Nanobody mutations against a PapB/FocB family regulator

An aspartate sits where a loop turns into a helix on the target, a PapB/FocB family transcriptional regulator of fimbrial expression from Escherichia, and two loops of the starting nanobody meet around it. All structures and outcomes here are computed rather than measured, with each mutation's effect inferred from a predicted interface.

Target sequence: MKYVIMPGEVKDNLFEGIINISSIRSEKVIMSLYDYFVLGFTRNEICSKNGINPGYLSIKIREFHDLYKKIHTIFPVNK

Starting nanobody: QVQLVESGGGLVQPGGSLRLSCAASGFTFNYYLMNWVRQPPGKGLEWVSAISTSFGITYYADSVEGRFTIIRDNDKKMVYLQMTSLKTEDTAVYYCARVETGTGNSSGEHAEPEGQGTQVTVSS

Numbering is sequential along each chain and follows no antibody scheme. The aspartate is the target's D12, and it begins with hydrogen bonds to binder residues T53, S54 and T101. Nearby, the binder's F55 rests against the target's F15, E16, I19 and I30, while the binder's E100 forms a salt bridge with the target's K11. Each candidate is a mutated copy of the best design so far and is compared with it.

The first candidate changes G to Y at position 108. Probably, this leaves the nanobody binding more tightly, going by the prediction. Glycine has no lasting contact with the target, whereas tyrosine lies against the target's F41, so the gain plausibly comes from pairing two aromatic side chains. Y108 is carried forward.

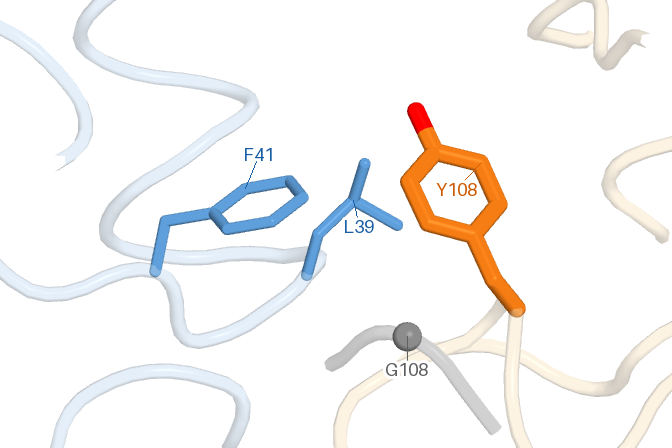
G to Y at position 108 near target L39 and F41, with the old binder laid onto the new pose, the old side chain gray, the new one orange and target residues blue. In every panel, a dashed line is a polar contact in that particular model; a bond that most other predictions lack is treated as absent in the text.

The next candidate combines T to E at position 101 with G to K at position 102. Model output for the pair: severely impaired binding. T101 hydrogen-bonds to the backbone of the target's D12 and fits against D12 and V38, while G102 skims the target's loop from G8 to K11. With both replaced, the nanobody cannot be placed reliably. Long, charged side chains may not fit here, though the blame cannot be divided between them.

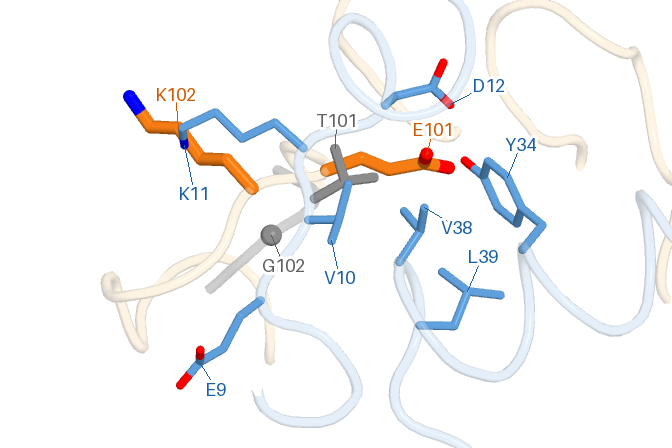
T to E at position 101 and G to K at position 102, laid onto the earlier pose near target K11, D12 and V38.

Now consider T to H at position 53. The way I see it, this is a predicted gain for binding. In the best design so far, T53 only grazes the target's D12. Histidine settles against that aspartate and hydrogen-bonds to it through both backbone and side chain, suggesting that a larger polar group reaches this acidic patch better. H53 is kept.

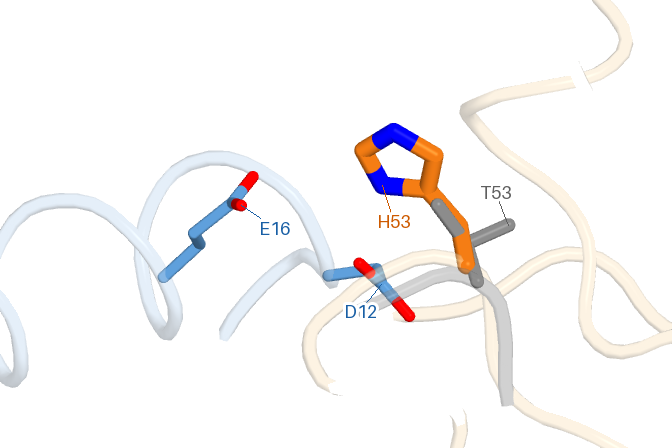
T to H at position 53, with target D12 and E16.

Next door comes S to K at position 54. The prediction is that this probably leaves the nanobody binding far less tightly. Serine makes backbone and side-chain hydrogen bonds to the target's D12 and touches its E16; with lysine, no dependable complex emerges. A positive charge looks attractive beside two acids, but lysine is presumably too long to replace a close-fitting hydroxyl.

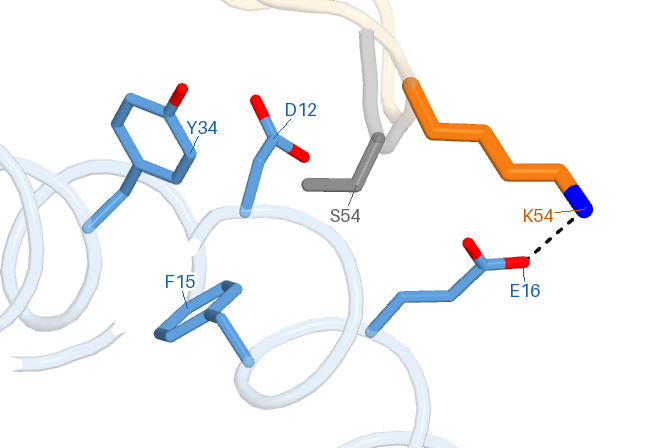
S to K at position 54, with target D12, F15, E16 and Y34.

Another candidate changes Y to D at position 59. Model output: greatly impaired binding. Tyrosine hydrogen-bonds to the target's D35 and leans on its L39, while the aspartate version has no trustworthy placement. A likely reason is that the mutation both removes the ring and brings a negative charge toward D35.

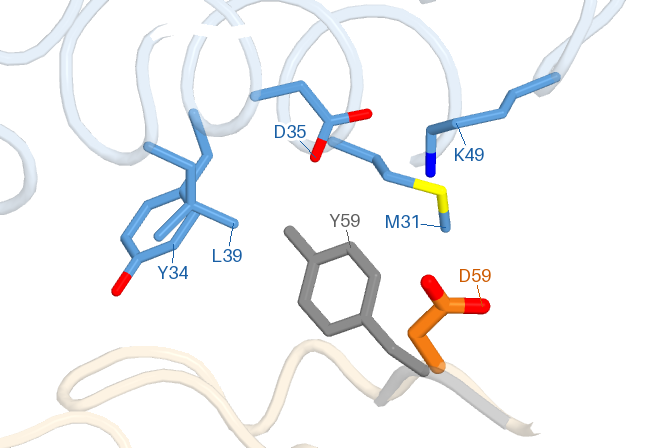
Y to D at position 59, laid onto the earlier pose near target M31, D35 and L39.

Take G to E at position 102 on its own. As I read the prediction, it is a large loss for binding. Glycine lightly brushes the target's G8 through K11 and V38, and with glutamate the arrangement of the two proteins becomes uncertain. Light contact need not mean spare room: the loop may need glycine's small size or its backbone flexibility.

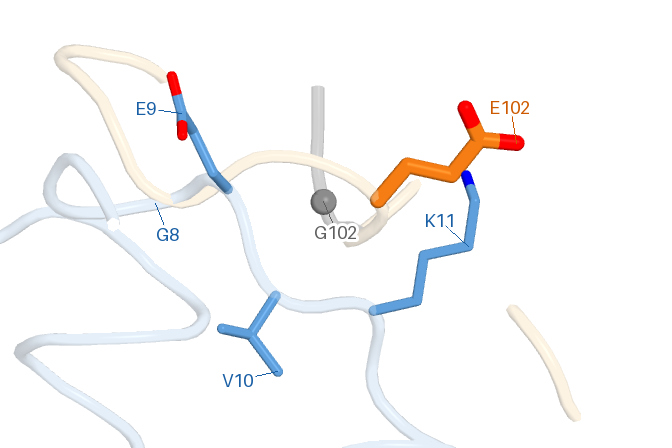
G to E at position 102, laid onto the earlier pose beside target G8, E9, V10 and K11.

The following candidate changes S to D at position 106. It probably binds less tightly, according to the model. Serine sits against the target's L39, and aspartate keeps only a trace of that contact. A carboxylate, which prefers to stay in water, may be a poor neighbor for leucine.

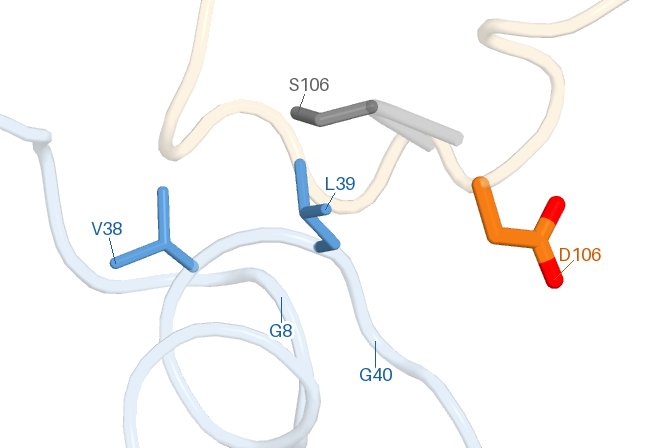
S to D at position 106, with target G8, V38, L39 and G40.

Two mutations now arrive together, N to D at position 30 and S to R at position 107. Model output for this candidate: improved binding. Position 30 stays at the fringe, near the target's D12 and N13. At 107, serine scarcely reaches the target's L39 and F41, but arginine lies against F41 and forms a salt bridge with the target's E45. The binder's Y31 and H53 also gain contacts with the target's K11 and N13, respectively. Arginine offers the more obvious explanation, although the pair does not isolate it. Both mutations are carried forward.

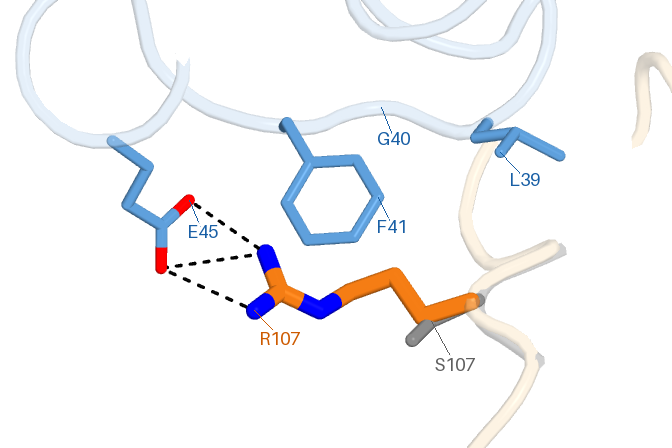
S to R at position 107, with target L39, G40, F41 and E45.

The same site then changes again, R to V at position 107. To my eye, this is a predicted loss for binding. Valine contacts the target's L39 and F41 but cannot pair with its E45. Elsewhere, the binder's T103 loses its backbone hydrogen bond with the target's G8, and its Y59 and Y108 part from the target's M31 and L39, respectively. Arginine's reach and charge appear to matter, and it stays.

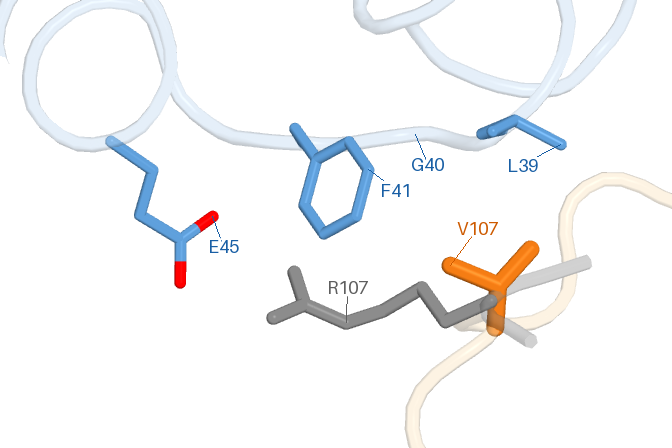
R to V at position 107, with target L39, G40, F41 and E45.

Next is S to F at position 106. Probably, this leaves the modelled nanobody binding about as tightly. Phenylalanine keeps serine's contact with the target's L39 and adds a hydrogen bond between their backbones. However, the binder's Y31, H53 and T103 lose their respective interactions with the target's K11, N13 and G8. The gain and losses may cancel, and S106 is retained.

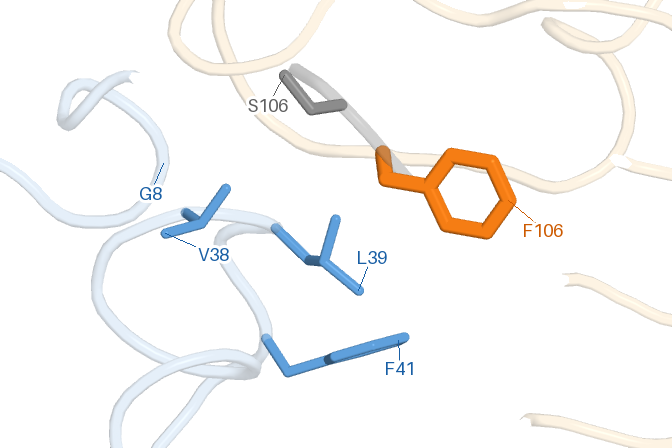
S to F at position 106, with target G8, V38, L39 and F41.

Another candidate pairs H to R at position 53 with Y to M at position 59. Model output: strongly impaired binding. Arginine keeps the backbone hydrogen bond to the target's D12, and where histidine by now hydrogen-bonds to the target's E16, it makes a salt bridge. Methionine still touches the target's L39 but lacks tyrosine's contact with M31 and hydrogen bond to D35. These losses point toward position 59, without clearing the arginine.

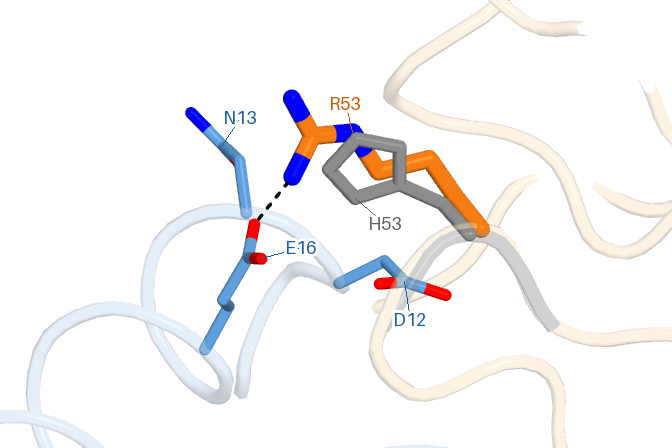
H to R at position 53, with target D12, N13 and E16.

Now take D to G at position 30. The way I see it, this is a non-event for predicted binding. Either residue makes only glancing contact with the target's D12 and N13, so the side chain seems to contribute little. D30 remains.

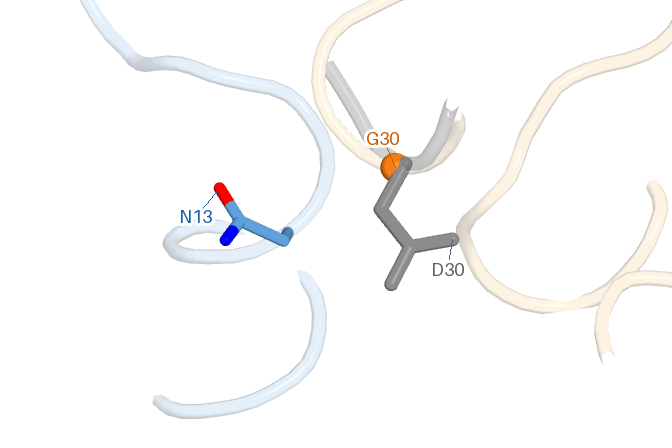
D to G at position 30, with target N13.

The next candidate joins I to L at position 57 with T to V at position 101. It is expected to bind about as tightly as the best design so far. Leucine keeps isoleucine's contacts with the target's M31 and Y34 and adds I30. Valine, shaped much like threonine, still fits against the target's D12 and V38 but gives up the hydrogen bond to D12. The backbone of the binder's G102 gains hydrogen bonds to the target's K11 and V38, while the binder's H53 loses its backbone bond to D12 and its Y31 leaves the target's K11 and N13. These shifts may offset one another, and neither mutation is kept.

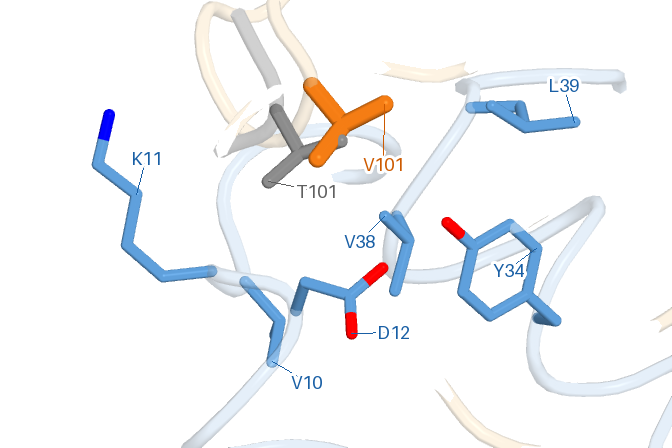
T to V at position 101, with target K11, D12, Y34 and V38.

Compare T to Y at position 101. Model output for this mutation: impaired binding. Tyrosine gives up threonine's hold on the target's D12 and V38 and rests on its K11 instead, and the salt bridge between that lysine and the binder's E100 disappears. The ring seems too large for the space threonine occupies.

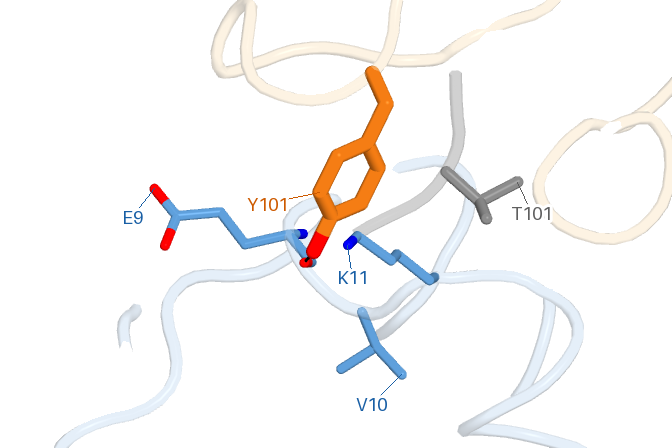
T to Y at position 101 near target E9, V10 and K11, with the old binder laid onto the new pose.

Then come S to F at position 52 and H to N at position 53, together. I read this as a large predicted loss for binding. S52 lies against the target's Y34, and H53 engages its D12, N13 and E16. The candidate has no reliable bound arrangement, so there are no new contacts to interpret. Phenylalanine may crowd Y34, asparagine may fall short of histidine's partners, or both.

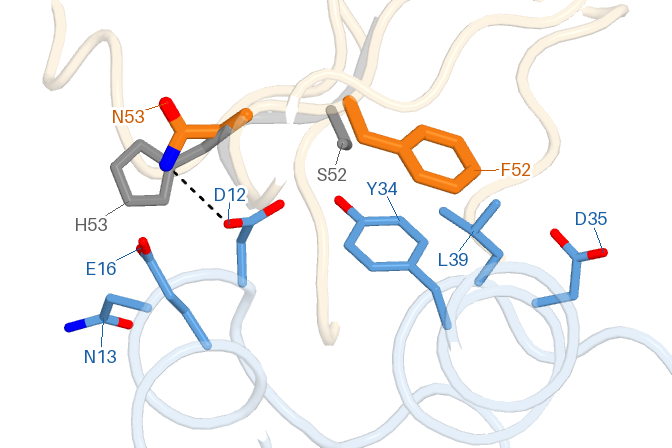
S to F at position 52 and H to N at position 53, with target D12, N13, E16 and Y34.

Another candidate changes D to Y at position 30. Probably, binding stays about as tight, judging from the model. Like aspartate, tyrosine hardly meets the target's D12 and N13. When an acid, a glycine and an aromatic ring all fare alike, the position most likely lies outside the working interface. D30 stays.

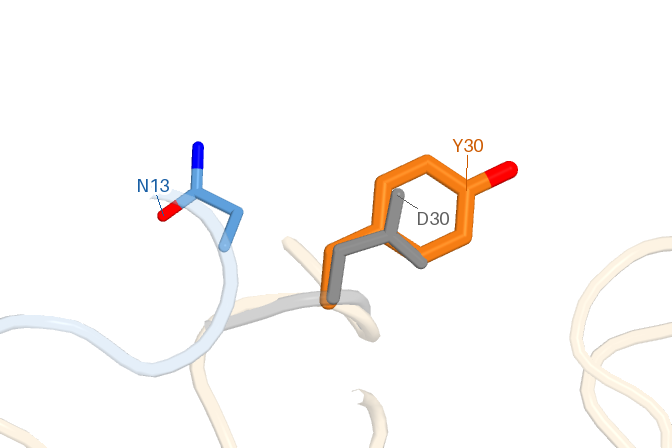
D to Y at position 30, with target N13.

Consider Y to F at position 59 combined with G to H at position 102. Model output: severely impaired binding. Phenylalanine lacks the hydroxyl that bonds to the target's D35, and histidine adds bulk where glycine skirts the target's loop. No convincing complex is predicted. Either mutation could be responsible, so the value of the hydroxyl alone remains open.

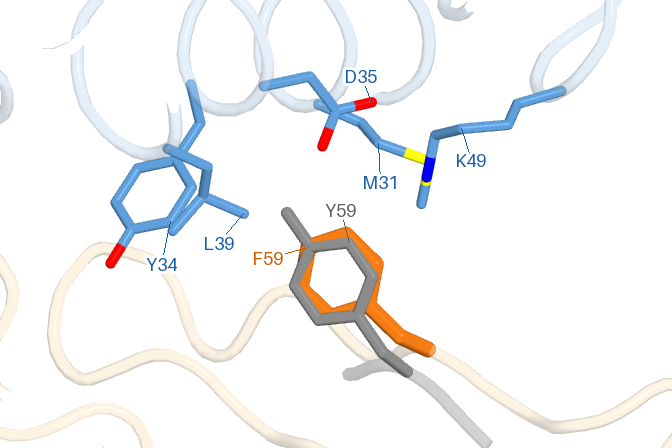
Y to F at position 59, with target M31, Y34, D35 and L39.

Now look at I to Y at position 57. The way I see it, this is a large loss for predicted binding. Tyrosine retains isoleucine's contacts with the target's M31 and Y34, adds I30 and hydrogen-bonds to the backbone of M31. Meanwhile, the binder's H53 and Y108 lose touch with the target's N13 and L39, respectively. The ring may nudge the nanobody out of position, but the contacts do not explain so large a drop.

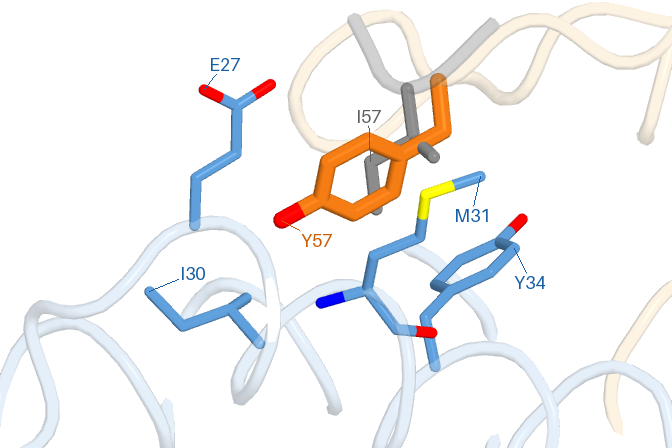
I to Y at position 57, with target E27, I30, M31 and Y34.

The best design overall carries N to D at position 30, T to H at position 53, S to R at position 107 and G to Y at position 108. It ranks far above the start in predicted binding, and its interface is modelled with confidence.

Final nanobody: QVQLVESGGGLVQPGGSLRLSCAASGFTFDYYLMNWVRQPPGKGLEWVSAISHSFGITYYADSVEGRFTIIRDNDKKMVYLQMTSLKTEDTAVYYCARVETGTGNSRYEHAEPEGQGTQVTVSS

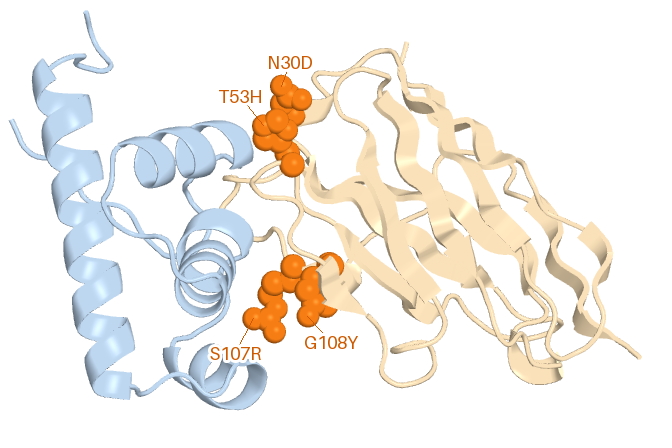
The whole final complex, with the target pale blue, the binder pale orange and the side chains that differ from the start as orange spheres.

The predictions favor a binder that surrounds the target's D12 and E16 with well-fitted hydrogen-bonding groups: histidine at 53 and a small serine at 54. Position 101 suits a compact branched residue against the target's D12 and V38, either threonine or, at least alongside leucine at 57, valine. Along the target's loop, they favor glycine at 102, with the binder's E100 paired to the target's K11 and the backbones of its T103 and G104 bonded to the target's G8.

Across the target's helices, the favored binder retains F55, which no candidate varies, and places an aliphatic side chain at 57 against the target's M31 and Y34 and a tyrosine at 59 against its D35 and L39. Around the target's L39, F41 and E45, the predictions prefer an uncharged residue at 106, arginine at 107 and an aromatic ring at 108. Position 30 is permissive. They argue against lysine at 54, aspartate at 59 or 106, tyrosine at 57 or 101, and large side chains at 102, even where a mutation seems to offer an extra contact or a complementary charge.